The target is a HAD domain-containing protein from Gracilimonas.

Target sequence: MELHDRNSENNSNRKLTVFVDIDGVLNTEDHLRRQKKQTGRTTSRDWCPIAMAHLKLVVEYYNGQIVVTSTWRYDHSLRQLKALFEENGVPGDFVVDVTPSLIYESSGKVNRGDEIRQWIAEHLYSEEIPRYVILDDIDEGLSQFGERFIQCDPQVGFADKAKVKKIAALI

Starting binder sequence: MKLTESELKEIAFRMKEDPEGSKKELKKLIEEYEKENDNVFLLYFDILDAYLEYFSDSDDGEDPRSFNRRFFEVLKE

Here is the predicted structure of the unmutated complex.
Amino acid sequence: MELHDRNSENNSNRKLTVFVDIDGVLNTEDHLRRQKKQTGRTTSRDWCPIAMAHLKLVVEYYNGQIVVTSTWRYDHSLRQLKALFEENGVPGDFVVDVTPSLIYESSGKVNRGDEIRQWIAEHLYSEEIPRYVILDDIDEGLSQFGERFIQCDPQVGFADKAKVKKIAALI
Amino acid sequence: MKLTESELKEIAFRMKEDPEGSKKELKKLIEEYEKENDNVFLLYFDILDAYLEYFSDSDDGEDPRSFNRRFFEVLKE
């Protein structure tokens, strides 16, 4: 069976860009609780397999790419983030970049929304209407993106079926 | 065309038990679905959801991430 290729009508080289937080989206509180019940301990490297399966389906179906927005990018290189996604069932090749860190700007408050806007401006400026969604549990300047901001409950994260359906309706 | 929960579970079961044999059946299903529905993604999502339910009920001790990988390998072909 083939995943559906949406190239035909748009002559579309437009990838869907999925901006992804990790904590509260992929590494969910319900999953951590389940780990503790089953093994007596928790590990932050083992993320919710349902959330990862949802993410993989979205990216494969919509010819997408993943850009990591998470604070995990402060302590992990892109190569290390690719490996973490691979360990959790999402091909590391889908993870193409991280958002820039603007926290060291001297002139004012910078939020995650500003970092995402900069990535979009630098990489999606050319001639296309940008196709993107943002998966995050906390609104750090993300409401400016309207319906593209897919806000997750940190207990369940992207395992929430309603969030997957919202992306399908939007895109 | 709408698939019942029972039909989705049967599709998921066949994908687990006979991945190669289910490819042709899935292709035909997709073609029929497209006649009445604009968003094939929702069909894939419903099948995935049913597949994950079978995984959660499994007692063979299989790692969920390994099971997911096999599912997506079937869907690619």
């Amino acid at each position: 069976m083939e995943l559906h290729d949406r190239n035909s009508e748009n002559n579309s080289n437009r990838k869907l860009t999925v901006f992804v937080d990790i904590d509260g989206v992929l590494n969910t509180e319900d999953h951590l609780r389940r780990q503790k019940k089953q093994t007596g301990r928790t590990t932050s490297r083992d993320w919710c397999p349902i959330a990862m399966a949802h993410l993989k389906l979205v990216v494969e179906y919509y010819n997408g790419q993943i850009v990591v927005t998470s604070t995990w990018r402060y302590d992990h290189s892109l190569r290390q983030l690719k490996a973490l996604f691979e360990e959790n069932g999402v091909p590391g090749d889908f993870v193409v970049d991280v958002t820039p860190s603007l926290i060291y700007e001297s002139s004012g408050k910078v939020n995650r929304g500003d970092e995402i806007r900069q990535w979009i401006a630098e990489h999606l400026y050319s001639e296309e209407i940008p196709r993107y969604v943002i998966l995050d549990d906390i609104d750090e300047g993300l409401s400016q993106f309207g319906e593209r901001f897919i806000q997750c409950d940190p207990q369940v994260g992207f395992a929430d079926k309603a969030k997957v359906k919202k992306i399908a309706a939007l895109i | 065309m709408k698939l019942t929960e029972s039909e989705l579970k049967e599709i998921a079961f066949r994908m687990k038990e006979d991945p190669e044999g289910s490819k042709k059946e899935l292709k035909k299903l997709i073609e029929e679905y497209e006649k009445e529905n604009d968003n094939v993604f929702l069909l894939y999502f419903d099948i995935l959801d049913a597949y994950l339910e079978y995984f959660s009920d499994s007692d063979d001790g299989e790692d969920p991430r390994s099971f997911n990988r096999r599912f997506f390998e079937v869907l690619k072909e």

Nothing here is measured: every structure and every outcome is a computed prediction.

Step 1. What does D49N+N68S+E77D do to the starting binder?

Result: The modelled interface improves. Binder Asn49 gives up the aspartate's salt bridge to target Lys161 but stays against that lysine and adds a hydrogen bond to target His54. Binder Ser68 loses the asparagine's hydrogen bond to the backbone of target Pro49, and binder Asp77 only grazes target Glu2. The new histidine bond may help, though no swap is tested alone. All three enter the template, the best design so far, on which each new step is made and judged.

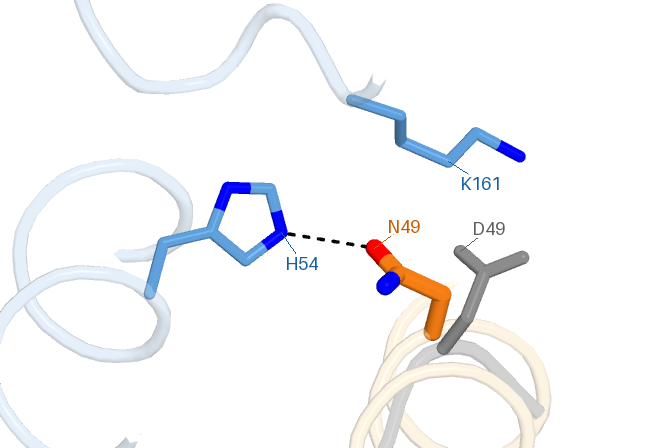
D49N beside target His54 and Lys161, with the old side chain in gray, the new one in orange and target residues in blue. Throughout, dashed lines are the polar contacts of just the one model drawn; the text counts only contacts that most of the models share.

Step 2. How does the template respond to S58P+R65Y+F71L?

Result: The combination is predicted to be deleterious. Binder Arg65 forms a salt bridge with target Asp46 and hydrogen bonds to target Trp47 and Asn88. Tyrosine loses these and rests on target Lys56 and Gly89 as the binder shifts position. Binder positions 58 and 71 make no lasting contact before or after, so the lost polar network is the likeliest cause. The template stays as it is.

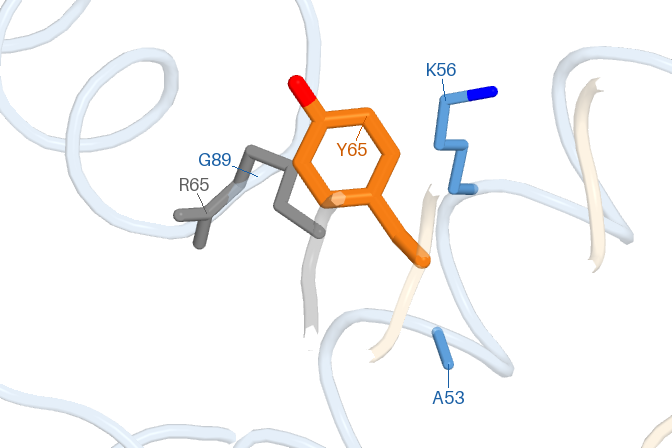
R65Y near target Ala53, Lys56 and Gly89, with the old binder overlaid on the new pose.

Step 3. What follows from F41W+F45W+R65K?

Result: A large predicted loss, and the swaps are dropped. In the template, binder Phe41 and Phe45 cover a largely hydrophobic target surface, both touching its Leu57 and Val164. The variant cannot be placed reliably, so its contacts are unknown. The tryptophans may be too bulky, and lysine may not reproduce the hydrogen bonds of binder Arg65.

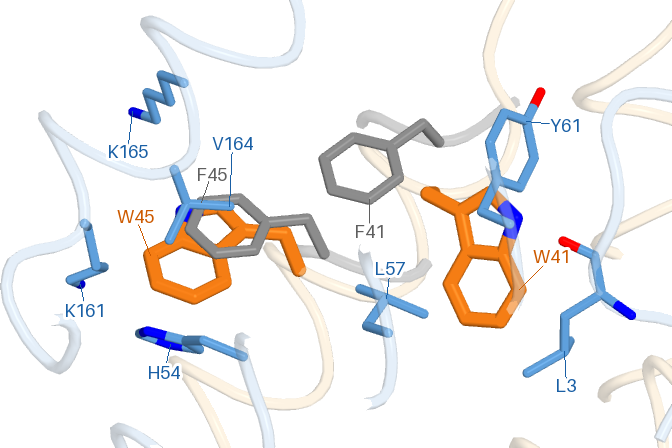
F41W+F45W overlaid on the earlier pose, among target residues including His54, Leu57, Tyr61 and Val164.

Step 4. How does F41W+F72N fare?

Result: It is predicted to be strongly deleterious, and the template is retained. No dependable binding arrangement emerges. Binder Phe72 normally lies against target Leu3, Lys56 and Leu57, which a small, polar asparagine would cover poorly. Tryptophan at binder position 41 may also crowd the site around target Tyr61 and Tyr62. Either swap could be responsible.

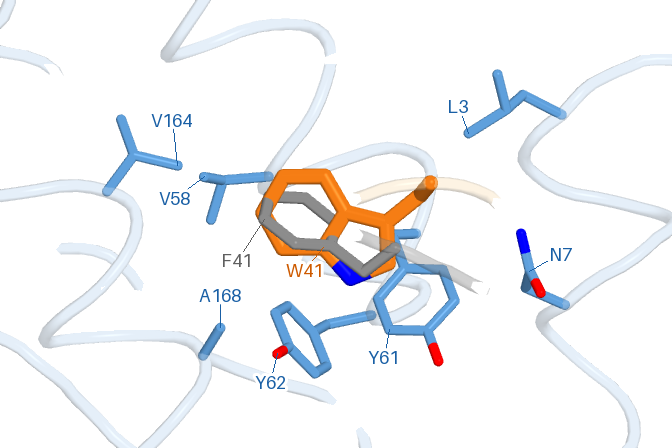
F41W with nearby target residues, including Val58, Tyr61, Tyr62, Val164 and Ala168.

Step 5. What is the effect of S58P+R65Y?

Result: The modelled interface deteriorates sharply, so the pair is discarded. Binder Tyr65 lies along target Pro49, Met52, Asn88 and Gly89 and keeps a hydrogen bond to the Asn88 backbone, but it cannot form the salt bridge to target Asp46. Binder Pro58 merely brushes target Gln38. Elsewhere, binder Glu34 loses its salt bridge to target Arg6, and binder Phe72 and Leu75 leave target Leu3, which may add to the cost.

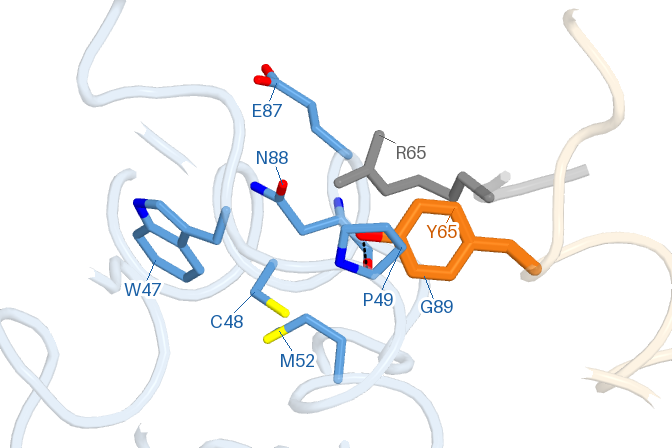
R65Y among target residues including Trp47, Pro49, Met52, Asn88 and Gly89.

Step 6. What happens with Y54E+R65Y?

Result: A predicted loss, leaving the template unchanged. Binder position 54 has no consistent target partner with either side chain. Binder Tyr65 again trades the arginine's salt bridge for packing around target Pro49 and Met52. R65Y is common to three losing combinations, which suggests that this patch prefers a positively charged hydrogen bond donor to an aromatic ring.

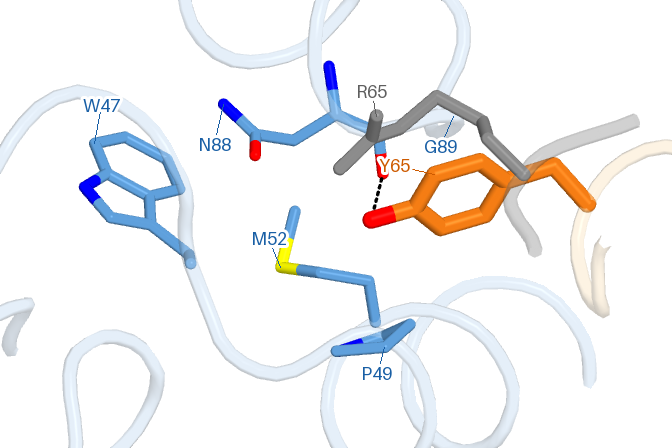
R65Y near target Trp47, Pro49, Met52, Asn88 and Gly89, with the old binder overlaid on the new pose.

Step 7. How does N39Y+F45A compare with the template?

Result: It brings a large predicted loss and is set aside. Binder Phe45 spans target His54, Leu57, Lys161, Val164 and Lys165, whereas alanine's methyl group only skims the leucine and valine, probably leaving a gap. Binder Tyr39 also loses the asparagine's hydrogen bond to target Tyr61. New contacts from binder Leu42 and Asp46 to target Lys165 apparently do not compensate.

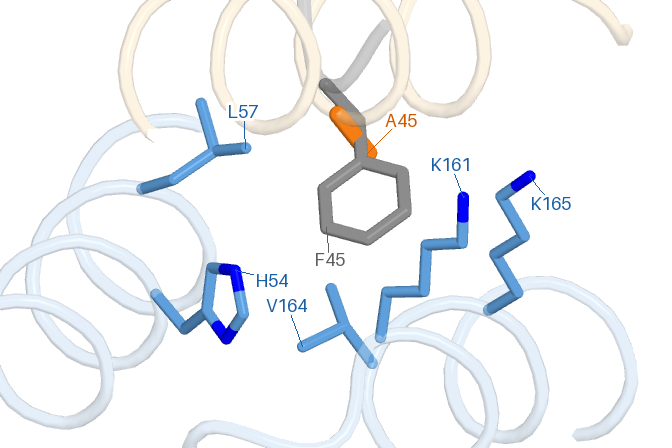
F45A facing target His54, Leu57, Lys161, Val164 and Lys165.

Step 8. What does F41V+L48S do?

Result: The pair is predicted to be highly deleterious and is not kept. Binder Phe41 normally reaches target Leu57, Val58, Tyr61, Tyr62, Val164 and Ala168, while binder Leu48 covers target Ala53 and Leu57. The variant's position on the target is uncertain. Shrinking both side chains, and making one polar, plausibly removes too much buried hydrophobic surface.

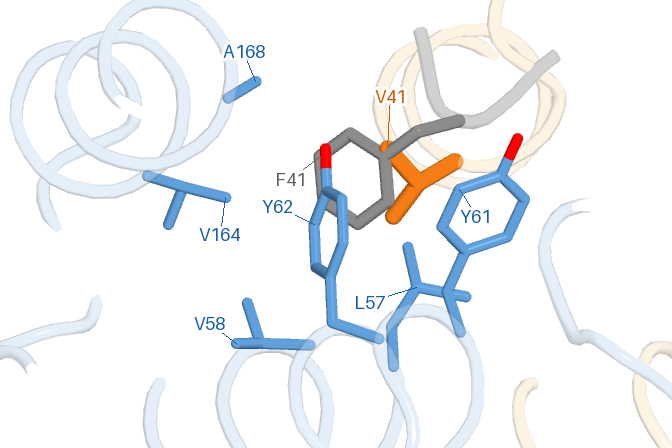
F41V overlaid on the earlier pose, with target Leu57, Val58, Tyr61, Tyr62, Val164 and Ala168.

Step 9. What comes of N39Y+K76Q+D77Y?

Result: The modelled interface deteriorates greatly, and the template stands. Binder Tyr39 again lacks the hydrogen bond to target Tyr61, and the backbone bond from binder Val40 to that residue disappears too. At the binder's tail, Gln76 settles against target Met1, while binder Tyr77 finds no stable partner. Together with step 7, this hints that the binder loop suits a small polar residue at position 39, though neither step isolates it.

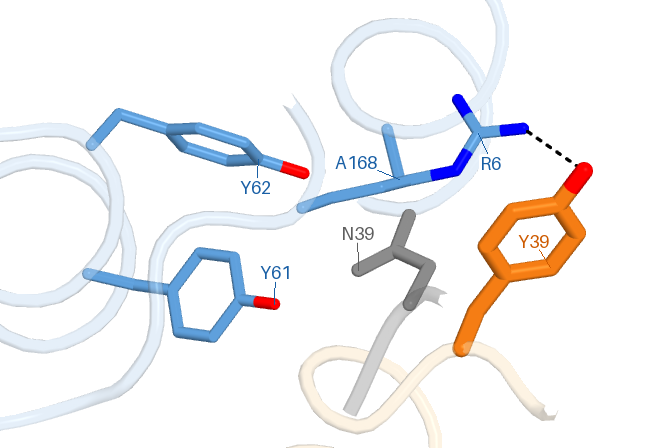
N39Y near target Arg6, Tyr61, Tyr62 and Ala168.

Step 10. How does the template respond to S58P+P64I?

Result: A large predicted gain, and both swaps join the template. Binder Pro64 touches only target Pro49, whereas isoleucine also reaches target Ile50, plausibly extending the hydrophobic contact. Binder Pro58 just grazes target Arg34, although proline could stiffen its loop. Farther away, binder Asn39 gains a hydrogen bond to the backbone of target Ala168, and binder Leu42 meets the same alanine. The credit cannot be divided between the swaps, but S58P is evidently tolerated here, which points further to R65Y in steps 2 and 5.

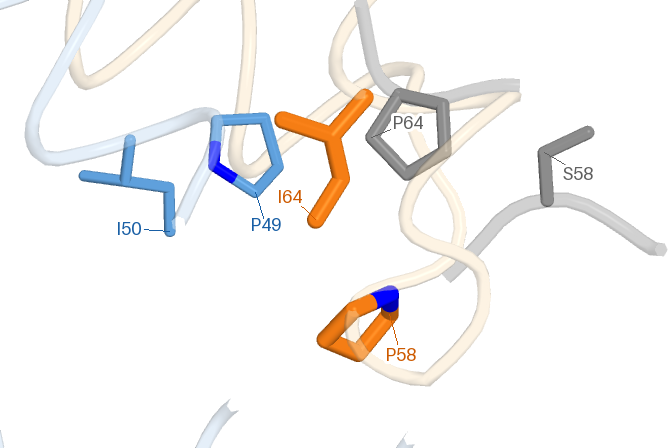
S58P+P64I, shown with target Pro49 and Ile50.

Step 11. What is the effect of V40F+K76L?

Result: The pair is predicted to be strongly deleterious and is dropped. Binder Phe40 rests on target Tyr61 and makes a backbone hydrogen bond to it, where valine hardly makes contact. Binder Leu76 reaches target Leu3. Meanwhile, binder Asn39 switches its hydrogen bond from target Ala168 to Tyr61. These contacts, mostly additions, do not explain so large a loss.

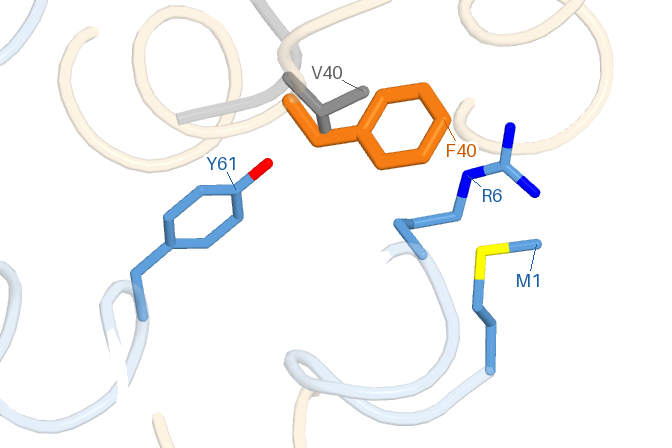
V40F near target Met1, Arg6 and Tyr61.

Step 12. What happens with N49Q+I64P+D77E?

Result: A large predicted loss, so none is carried forward. Binder Gln49 preserves the contacts with target His54 and Lys161. Proline at binder position 64, however, gives up target Pro49 and Ile50. In the current template, binder Asp77 lies against target Met1 and Glu2 and hydrogen bonds to the latter's backbone; glutamate does neither. The contacts therefore implicate positions 64 and 77 more than 49.

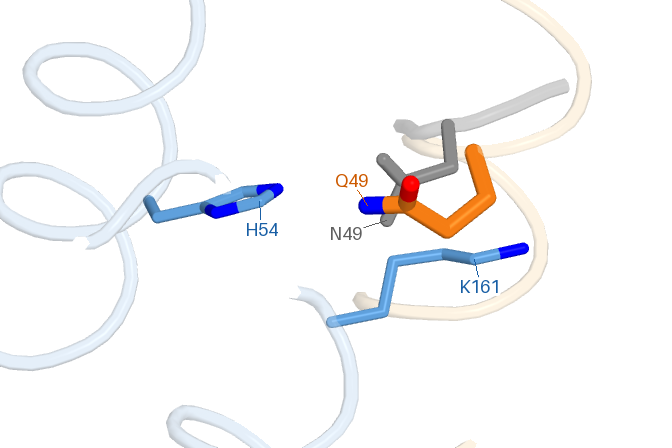
N49Q beside target His54 and Lys161.

Step 13. How does F45R+E53K+V74S fare?

Result: It is predicted to be severely deleterious, and the template is retained. With no trustworthy placement for the variant, only the old contacts offer clues. Arginine at binder position 45 would bring positive charge to a hydrophobic site flanked by target Lys161 and Lys165. Binder Glu53 forms a salt bridge with target Lys161, which a lysine would probably repel. Binder Val74 has only a glancing contact with target Met1 to lose.

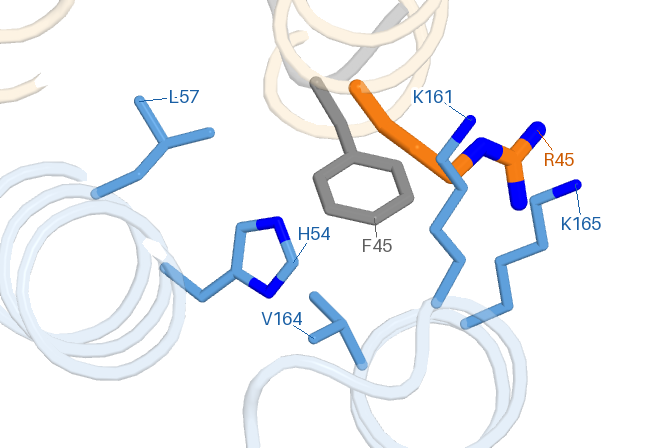
F45R overlaid on the earlier pose, with target His54, Leu57, Lys161, Val164 and Lys165.

Step 14. What follows from I64P+R65Y+D77E?

Result: The modelled interface deteriorates markedly, and the swaps are discarded. Binder Pro64 keeps target Pro49 but loses Ile50. Binder Tyr65 lies against target Pro49, Asn88 and Gly89 without the arginine's salt bridge or hydrogen bond, and binder Glu77 lets go of the target's first two residues. Each change echoes earlier losing steps, and all may contribute.

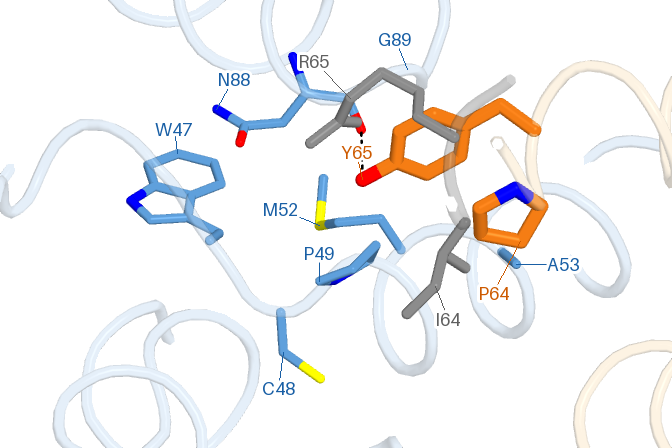
I64P+R65Y near target Pro49, Met52, Ala53, Asn88 and Gly89, with the old binder overlaid on the new pose.

Step 15. What does L75A+D77E do?

Result: It gives a large predicted loss and is not adopted. Binder Leu75 sits against target Leu3, which alanine no longer reaches, and binder Glu77 again fails to hold target Met1 and Glu2. Binder Ile64 also slips off target Ile50. The binder's tail seems to help secure the target's N-terminal segment, although the two swaps cannot be separated.

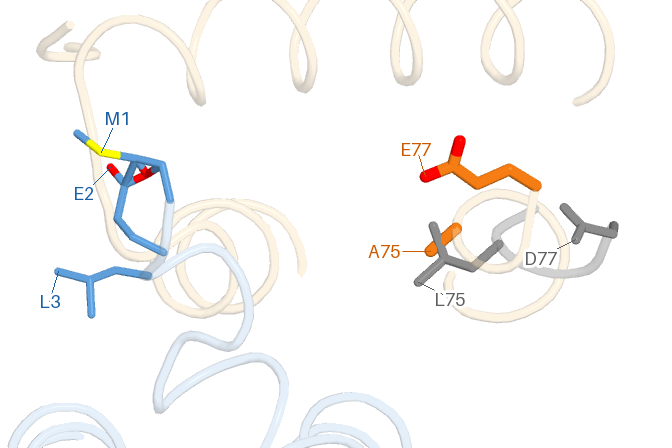
L75A+D77E beside target Met1, Glu2 and Leu3.

Step 16. How does F45I+K76R compare with the template?

Result: It is predicted to be strongly deleterious, so the template stands. Binder Ile45 retains target Val164 and Lys165 but misses His54, Leu57 and Lys161. Binder Arg76 gains a salt bridge to target Glu60, yet sits near the like charge of target Lys56, and binder Glu53 loses its bridge to target Lys161. Hydrophobicity alone may be insufficient at position 45 without the reach of the phenyl ring.

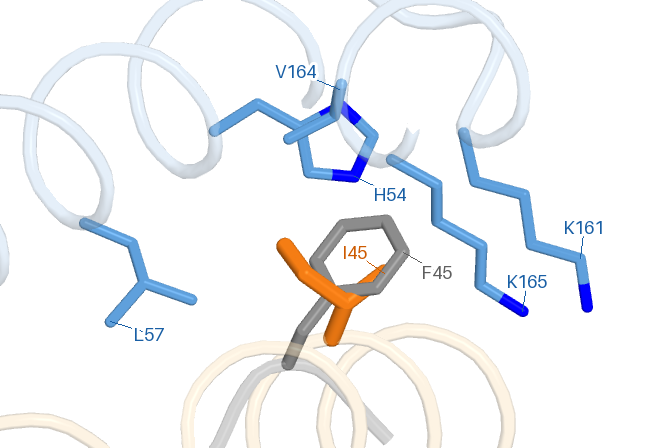
F45I facing target His54, Leu57, Lys161, Val164 and Lys165.

The best design overall comes from step 10 and carries D49N+S58P+P64I+N68S+E77D. It represents a large predicted gain over the start, and its interface is modelled with confidence.

Final binder sequence: MKLTESELKEIAFRMKEDPEGSKKELKKLIEEYEKENDNVFLLYFDILNAYLEYFSDPDDGEDIRSFSRRFFEVLKD

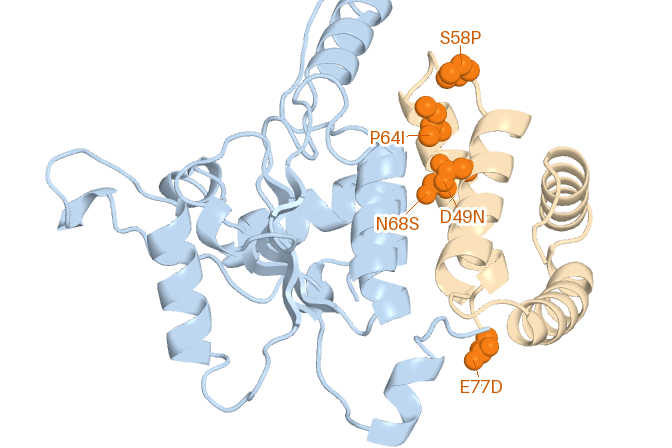
The whole final complex, with the target in pale blue, the binder in pale orange and side chains that differ from the start as orange spheres.

The predictions favor a hydrophobic center of binder Phe41, Tyr44, Phe45, Leu48 and Phe72 around target Leu57, with the rings at 41 and 45 also reaching target Val164. Aliphatic side chains extend it: binder Ile64 on target Pro49 and Ile50, and binder Leu75 on target Leu3.

Around that center, they favor complementary charges, pairing binder Arg65 with target Asp46, binder Glu53 with target Lys161, and binder Glu34 with target Arg6. Short polar binder residues supply hydrogen bonds: Asn49 to target His54, Asn39 to the backbone of target Ala168, and Asp77 to the backbone of target Glu2, despite their like charges.

Because every swap is tested alongside others, advice on single positions is an inference. On the binder, the predictions argue against replacing phenylalanine at 41 or 45 with larger, smaller or charged residues, placing small polar residues at 48 or 72, and using tyrosine at 39 or 65. They also disfavor restoring Pro64 or Glu77, trimming Leu75, and adding hydrophobic bulk at 40 and 76 together, even though that creates new contacts.